Antibody substitutions against a YlxR domain-containing protein

The target is a YlxR domain-containing protein from Corynebacterium: MTASRVTNPNSTTHTPAPTRTCIATKQRRNCSELLRIVATTRSDGSVAVVADPRRRMQGRGAWITPTLKAWEIADKRRAFGRALKVSTQVDAFPVKQFIATHYEAAEVFAPAGDVRVAKQGGRKNDNRKT

The starting antibody Fv, with heavy (H:) and light (L:) chains each numbered sequentially, is: VH: QVQLQESGPGLVKPSETLSLTCTVSGFSIKDQAWHWVRQAPGKGLEWLGVILVPAYIDYNTPFTSRLTISVDTSKNQFSLKLSSVTAADTAVYYCARSGRGAFDHWGQGTLVTVSS VL: EIVLTQSPDFQSVTPKEKVTITCRASQSVGRRLHWYQQKPDQSPKLLIKHASTLESGIPSRFSGSGSGTDFTLTINSLEAEDAATYYCQQGADFEFTFGQGTKLEIK

Predicted complex (target, then binder):
Amino acid sequence: MTASRVTNPNSTTHTPAPTRTCIATKQRRNCSELLRIVATTRSDGSVAVVADPRRRMQGRGAWITPTLKAWEIADKRRAFGRALKVSTQVDAFPVKQFIATHYEAAEVFAPAGDVRVAKQGGRKNDNRKT
Amino acid sequence: QVQLQESGPGLVKPSETLSLTCTVSGFSIKDQAWHWVRQAPGKGLEWLGVILVPAYIDYNTPFTSRLTISVDTSKNQFSLKLSSVTAADTAVYYCARSGRGAFDHWGQGTLVTVSS
Amino acid sequence: EIVLTQSPDFQSVTPKEKVTITCRASQSVGRRLHWYQQKPDQSPKLLIKHASTLESGIPSRFSGSGSGTDFTLTINSLEAEDAATYYCQQGADFEFTFGQGTKLEIK
Repeated sequence: MTASRVTNPNSTTHTPAPTRTCIATKQRRNCSELLRIVATTRSDGSVAVVADPRRRMQGRGAWITPTLKAWEIADKRRAFGRALKVSTQVDAFPVKQFIATHYEAAEVFAPAGDVRVAKQGGRKNDNRKT
Repeated sequence: QVQLQESGPGLVKPSETLSLTCTVSGFSIKDQAWHWVRQAPGKGLEWLGVILVPAYIDYNTPFTSRLTISVDTSKNQFSLKLSSVTAADTAVYYCARSGRGAFDHWGQGTLVTVSS
Repeated sequence: EIVLTQSPDFQSVTPKEKVTITCRASQSVGRRLHWYQQKPDQSPKLLIKHASTLESGIPSRFSGSGSGTDFTLTINSLEAEDAATYYCQQGADFEFTFGQGTKLEIK
């Protein structure tokens, strides 16, 4: 007999999305607005901080607002090592690169209304002679 | 202006490996996010994976055991290998660039047929 | 995985009419929802990024709205060249998914 007991509990529990504190701004945000980061140890023993956008990496994590400004604040305050409880110096450049490539726009994102993109066609250097 | 061009064999036998290369021109491949996306005939778009040159690679979950994405920065190229193919892998394969999560540049696509 | 469900799957429309296509996400994606047009035998073309920002070179009859889970692409005065398949796409957790597509045809 493949057992199953089939019971359909109707109680649906709606769990609010969790909040976390950004290590740079110290503001609490819905975790969907933050980037999870984790520490990893490289083969030479140095420690890097890497992005974990899919929240699948094991280990102690921290959360950061995904902007370059937040990264710079965290780096200047040495918040990466403190939040991840690493006593040696950490390399947080991988997080900077991930933010710049995927999220980059917070400081360059233009408001609606005016187009701020330069609409310059390239200059054609027509050759003067055949 | 960024241009992407897929290249590779258009016919692959079942159980073999599908191999494609995307050549990027007009822009450096470094520090950008590059993707493979496919479309079976008459079907929708299916994301396969991404490489953020040079630090990050990730794959769509169903493909994690069969898919490898790699990069050759000296040739400004990135590549796809999909092993153990079946007829279900017949599709047009696109390479693409993303900026802020949107696919803003696409190659023209190349049809790969898996046929016994 | 975040599933995107478009509606309708198919619509036959008269030129000059307003067309609305919807995309519903299985969980919030904020404003990280993008729209593409694909004509037969062509690559997809980005139309709208980040819910409502029109890509450069796209006609102003296209617009997008929404946030969270419910999004809309609108074509305000359909032209014959707008016959195509339309896709929504998200990548909020760096895992990218597309809606199933909406095919528009001209009556």

All structures and binding outcomes here come from computation, and none has been measured.

Should L:p.Glu95Arg go into the affinity-maturation round? No; it is predicted to undermine binding severely. In the starting design, L:Glu95 of CDR-L3 lies against target Arg54 and forms a salt bridge with it. With arginine there, no reliable bound arrangement emerges, plausibly because two positive charges now face each other. The starting design remains the running best.

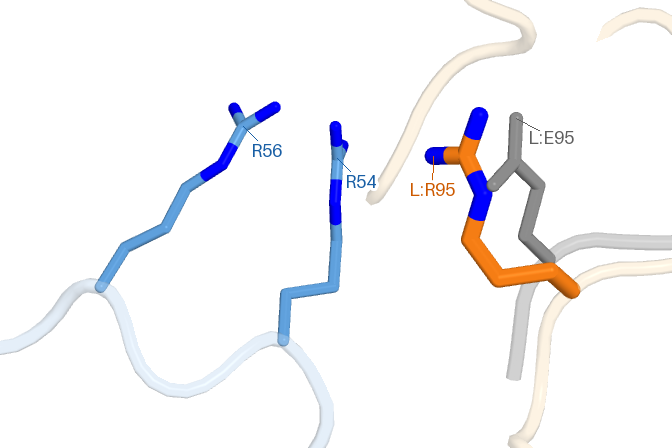
L:p.Glu95Arg beside target Arg54 and Arg56, with the old side chain gray, the new one orange and target residues blue. These views use one predicted model apiece and draw its polar contacts as dashes; a bond that most other predictions lack is treated as absent in the text.

With H:p.Tyr59Glu, is binding to the target tightened or loosened? Loosened, by the look of the prediction, so tyrosine stays. H:Tyr59 in CDR-H2 hydrogen-bonds to target Arg54 through its backbone, whereas the variant cannot be placed on the target with confidence. Glutamate offers the same backbone atoms and a charge that might suit arginine, so this contact does not explain the loss.

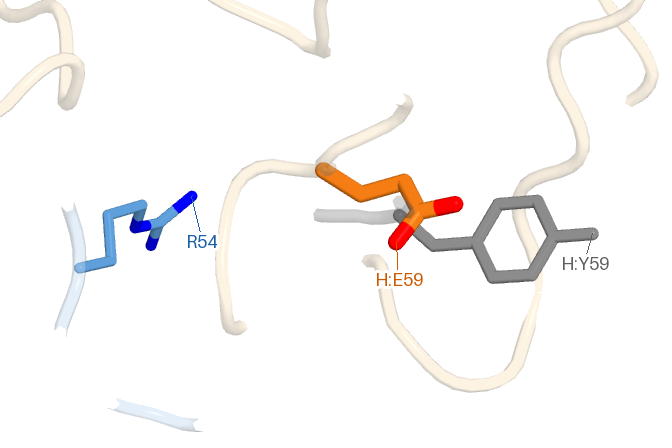
H:p.Tyr59Glu with target Arg54.

After H:p.Ala55Leu, how well does this binder bind? It is predicted to bind about as well as before. H:Ala55 in CDR-H2 only grazes target Gln97, while leucine rests against target Pro94 as the binder repositions. The larger side chain seems to be accommodated without net benefit, and it is not carried forward.

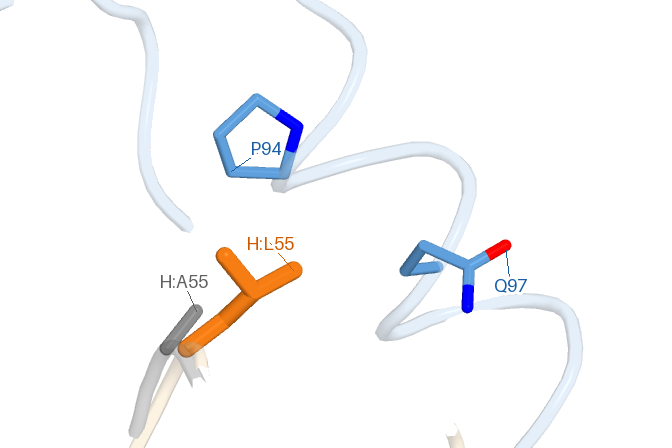
H:p.Ala55Leu with target Pro94 and Gln97, the old binder overlaid on the new pose.

Is it true, as my colleague thinks, that the L:p.Glu95Pro variant binds more poorly than the running best? No, it is predicted to bind more strongly, and it becomes the running best. Proline gives up the salt bridge and keeps only a faint contact with target Arg54. However, the binder settles differently: H:Asp31 meets target Phe109, H:Leu52 meets target Gln97, and L:Arg32 gains a hydrogen bond to the backbone of target His102. Proline may hold CDR-L3 in a helpful shape. Since the salt bridge is dispensable, arginine's poor showing here probably reflects its own charge or bulk.

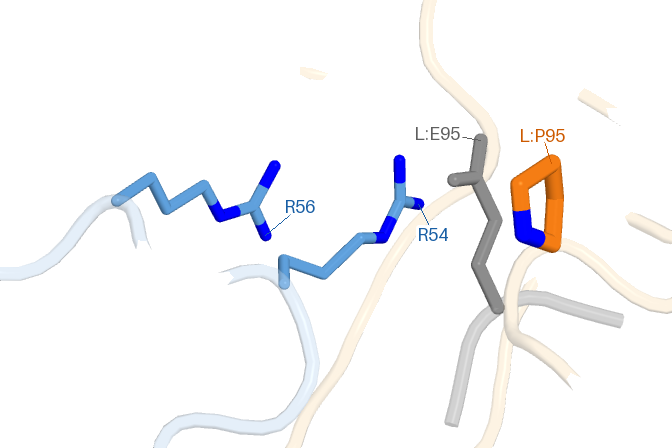
L:p.Glu95Pro with target Arg54 and Arg56.

Does L:p.Asp93Pro belong in the affinity-maturation round? No; modelled binding falls sharply, and aspartate is kept. L:Asp93 in CDR-L3 has no lasting contact with the target, yet the variant yields no dependable complex, so a lost contact is not the explanation. Proline restricts the backbone and removes an amide hydrogen, which at this position may distort the loop that presents L:Phe94 and L:Phe96.

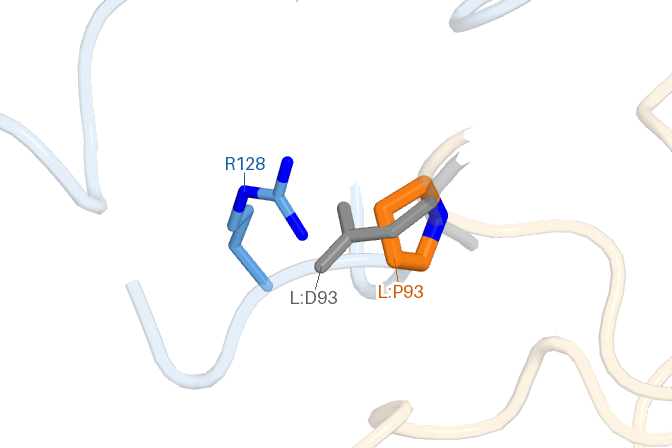
L:p.Asp93Pro with target Arg128, the variant overlaid on the earlier pose.

Does L:p.Arg32Ser tighten or loosen binding? It loosens it greatly, according to the prediction, and is set aside. L:Arg32 in CDR-L1 hydrogen-bonds to the backbone of target His102 and Tyr103 and leans on that tyrosine. With serine, the binder's placement becomes uncertain. Serine can also donate a hydrogen bond, but it is probably too short to span the gap or replace the packing.

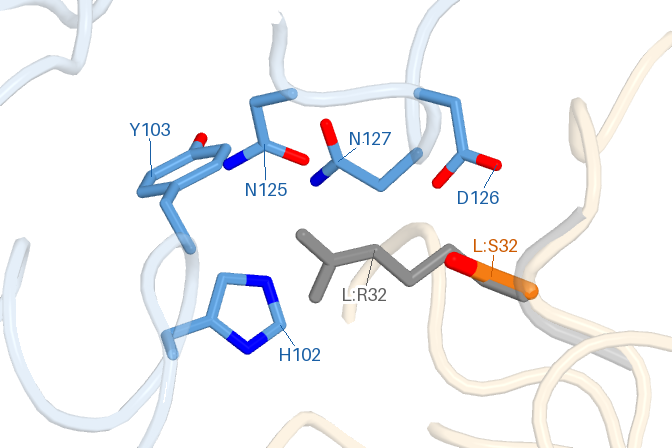
L:p.Arg32Ser with target residues including His102 and Tyr103, the variant overlaid on the earlier pose.

How well does the binder bind after H:p.Pro54Gly? Better than before, as computed, making this variant the running best. H:Pro54 in CDR-H2 just brushes target Gln97, and glycine just brushes target Pro94. In the adjusted pose, the backbone of H:Lys30 gains a hydrogen bond to target Gln97, while H:Asp31 loses its own bond to that residue and its contact with target Phe109. Glycine adds little contact itself, so the benefit may come from letting the loop relax.

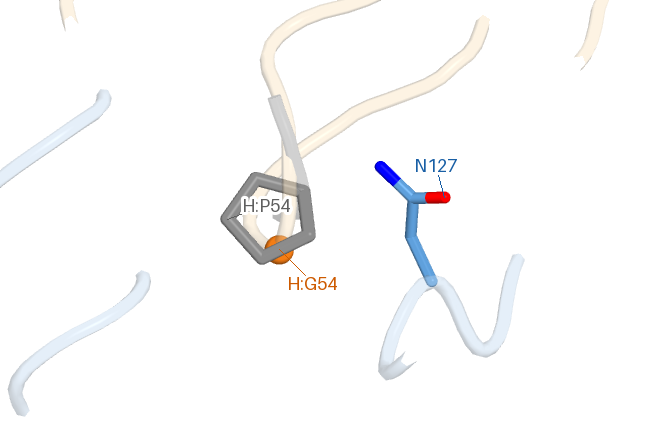
H:p.Pro54Gly with target Asn127, the old binder overlaid on the new pose.

My colleague expects the L:p.Ser28Gly variant to bind more poorly than the running best; do you agree? No, predicted binding is comparable. Neither residue at this CDR-L1 position engages the target steadily. The binder moves and framework residue H:Thr61 loses its hydrogen bond to target Arg54, apparently at little cost. The running best keeps serine.

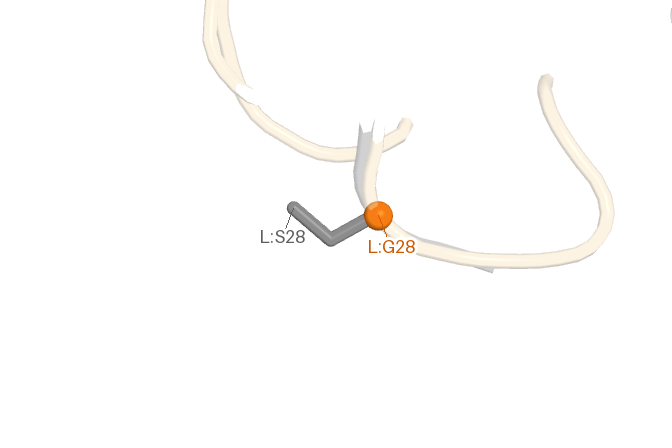
L:p.Ser28Gly, the old binder overlaid on the new pose, with no target residue near enough to draw.

Should L:p.Phe94Ala be taken into affinity maturation? No; it is expected to weaken binding badly, so phenylalanine stays. L:Phe94 in CDR-L3 nestles against target Pro53, Phe98 and His102, a cluster of rings well suited to an aromatic partner. The alanine variant has no convincing bound position, presumably because a methyl group leaves most of that surface uncovered.

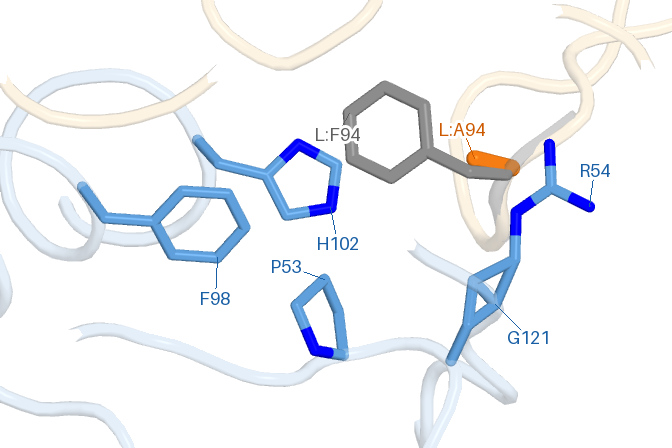
L:p.Phe94Ala with target residues including Pro53, Phe98 and His102, the variant overlaid on the earlier pose.

With H:p.Ala55Gly, is binding tighter or looser? Looser, going by the model, and alanine is retained. In the running best, H:Ala55 now sits against target Pro94 and Gln97. Glycine scarcely reaches either, and the pose changes. Together with the neutral leucine result, obtained in an earlier design, this suggests that some nonpolar contact helps here and that a methyl group is enough. A second consecutive glycine may also make the loop too flexible.

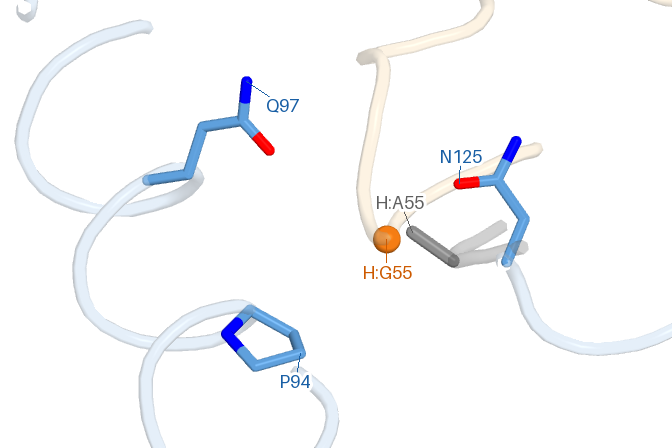
H:p.Ala55Gly with target Pro94, Gln97 and Asn125.

After L:p.Ser28Ile, how well is the target bound? About as well as before, the prediction says. Isoleucine, like serine, makes no persistent target contact. The binder shifts and H:Asp31 regains its hydrogen bond to target Gln97, but without clear advantage, so the running best is unchanged. The similar result with glycine suggests a tolerant position outside the interface.

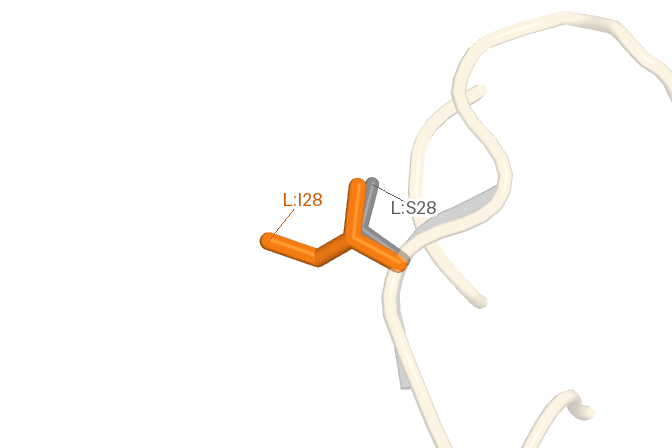
L:p.Ser28Ile, the old binder overlaid on the new pose, with no target residue within drawing range.

Is my colleague correct that the H:p.Ala33Met variant binds more poorly than the running best? No, its computed binding is stronger, and it takes over as the running best. H:Ala33 in CDR-H1 hardly reaches target Thr101, whereas methionine presses against target Phe98 and His102. Its long, flexible, nonpolar side chain probably fills space beside the same rings that L:Phe94 contacts. That seems to outweigh H:Leu52 parting from target Thr101 as the pose adjusts.

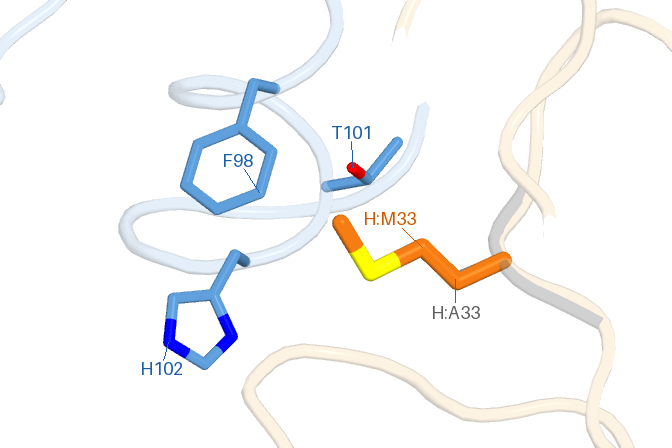
H:p.Ala33Met with target Phe98, Thr101 and His102, the old binder overlaid on the new pose.

Should the affinity-maturation round include H:p.Gly26Ala? It is optional; predicted binding seems unaffected. Although the pose moves, neither glycine nor alanine at this CDR-H1 position keeps in contact with the target, so the added methyl group appears to have nothing to grip. The substitution is not carried forward.

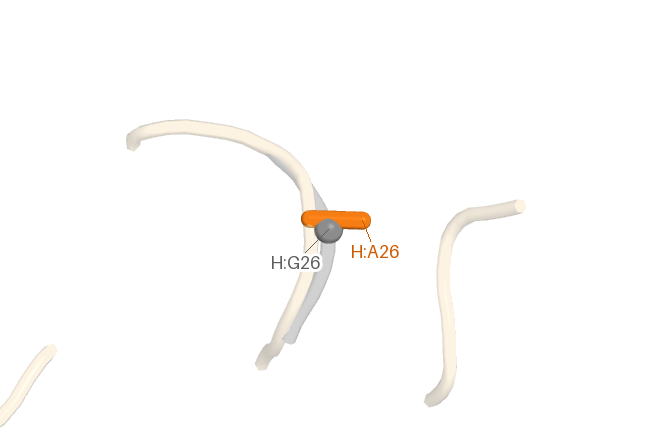
H:p.Gly26Ala, the old binder overlaid on the new pose, with no target residue close enough to show.

With L:p.Phe94Leu, is the hold on the target tightened or loosened? Loosened, as modelled, so the running best stands. Leucine lies against target Arg54 instead of the Pro53, Phe98 and His102 cluster that phenylalanine covers. Since both leucine and alanine fall short, being nonpolar is probably insufficient here, and the site seems to favor a broad, flat ring.

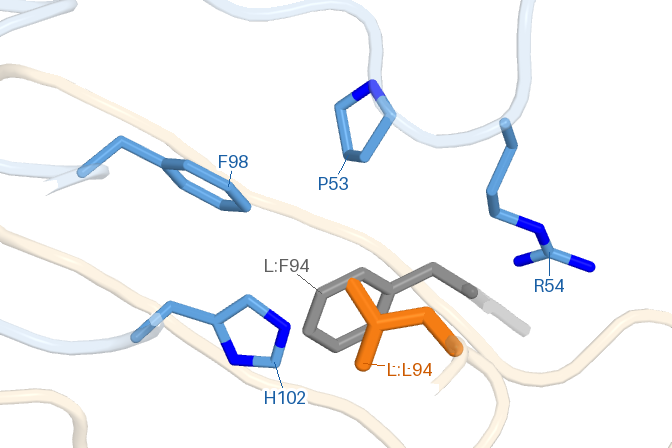
L:p.Phe94Leu with target Pro53, Arg54, Phe98 and His102.

How well does the binder bind after H:p.Gly26Val? It is expected to bind much as before, and glycine stays. Valine likewise finds no steady partner on the target. The binder repositions and H:Asp58 loses its salt bridge to target Arg56, which suggests that this particular pairing is not decisive.

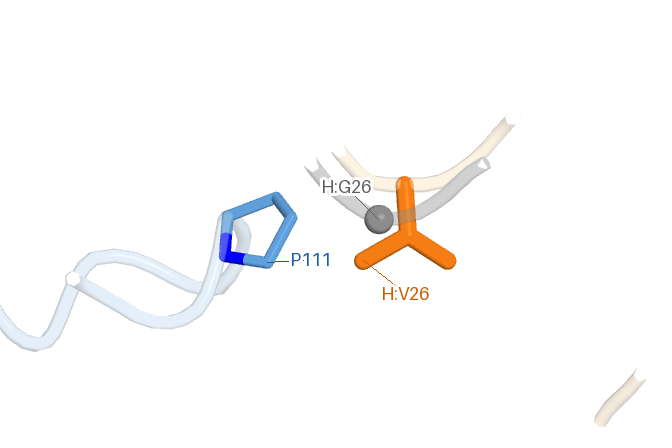
H:p.Gly26Val with target Pro111.

The best design overall combines L:p.Glu95Pro, H:p.Pro54Gly and H:p.Ala33Met. Its interface is modelled with confidence, and it is predicted to bind far better than the starting design. Its sequence is: VH: QVQLQESGPGLVKPSETLSLTCTVSGFSIKDQMWHWVRQAPGKGLEWLGVILVGAYIDYNTPFTSRLTISVDTSKNQFSLKLSSVTAADTAVYYCARSGRGAFDHWGQGTLVTVSS VL: EIVLTQSPDFQSVTPKEKVTITCRASQSVGRRLHWYQQKPDQSPKLLIKHASTLESGIPSRFSGSGSGTDFTLTINSLEAEDAATYYCQQGADFPFTFGQGTKLEIK

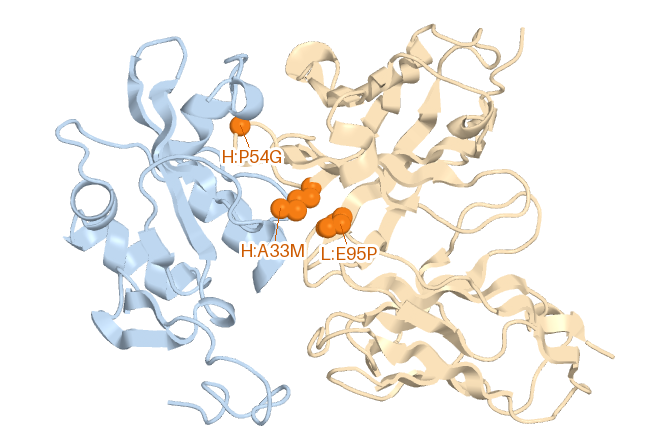
The whole final complex, with the target pale blue, the binder pale orange and side chains that differ from the start as orange spheres.

Against this target, the predictions favor nonpolar coverage of target Pro53, Phe98 and His102. That means an aromatic ring at L:Phe94 and a long, flexible side chain at H:Met33, with H:Leu52, H:Tyr56 and L:Phe96 alongside. They also favor a long hydrogen-bond donor at L:Arg32 to reach the backbone of target His102 and Tyr103, and at least a methyl group at H:Ala55 against target Pro94. In the modelled complex, H:Asp58, H:Thr61 and the backbone of H:Tyr59 hold target Arg54, while H:Arg100 lies along target Tyr103 to Ala105. Of these binder residues only H:Tyr59 is varied, and tyrosine is preferred to glutamate.

Loop preferences depend on the position: the predictions favor L:Pro95 and H:Gly54, but disfavor proline in place of L:Asp93 and glycine in place of H:Ala55. They also argue against shrinking L:Phe94 or L:Arg32, and against placing L:Arg95 opposite target Arg54. The substitutions tried at L:Ser28 and H:Gly26, which make no steady target contact, bring no predicted gain.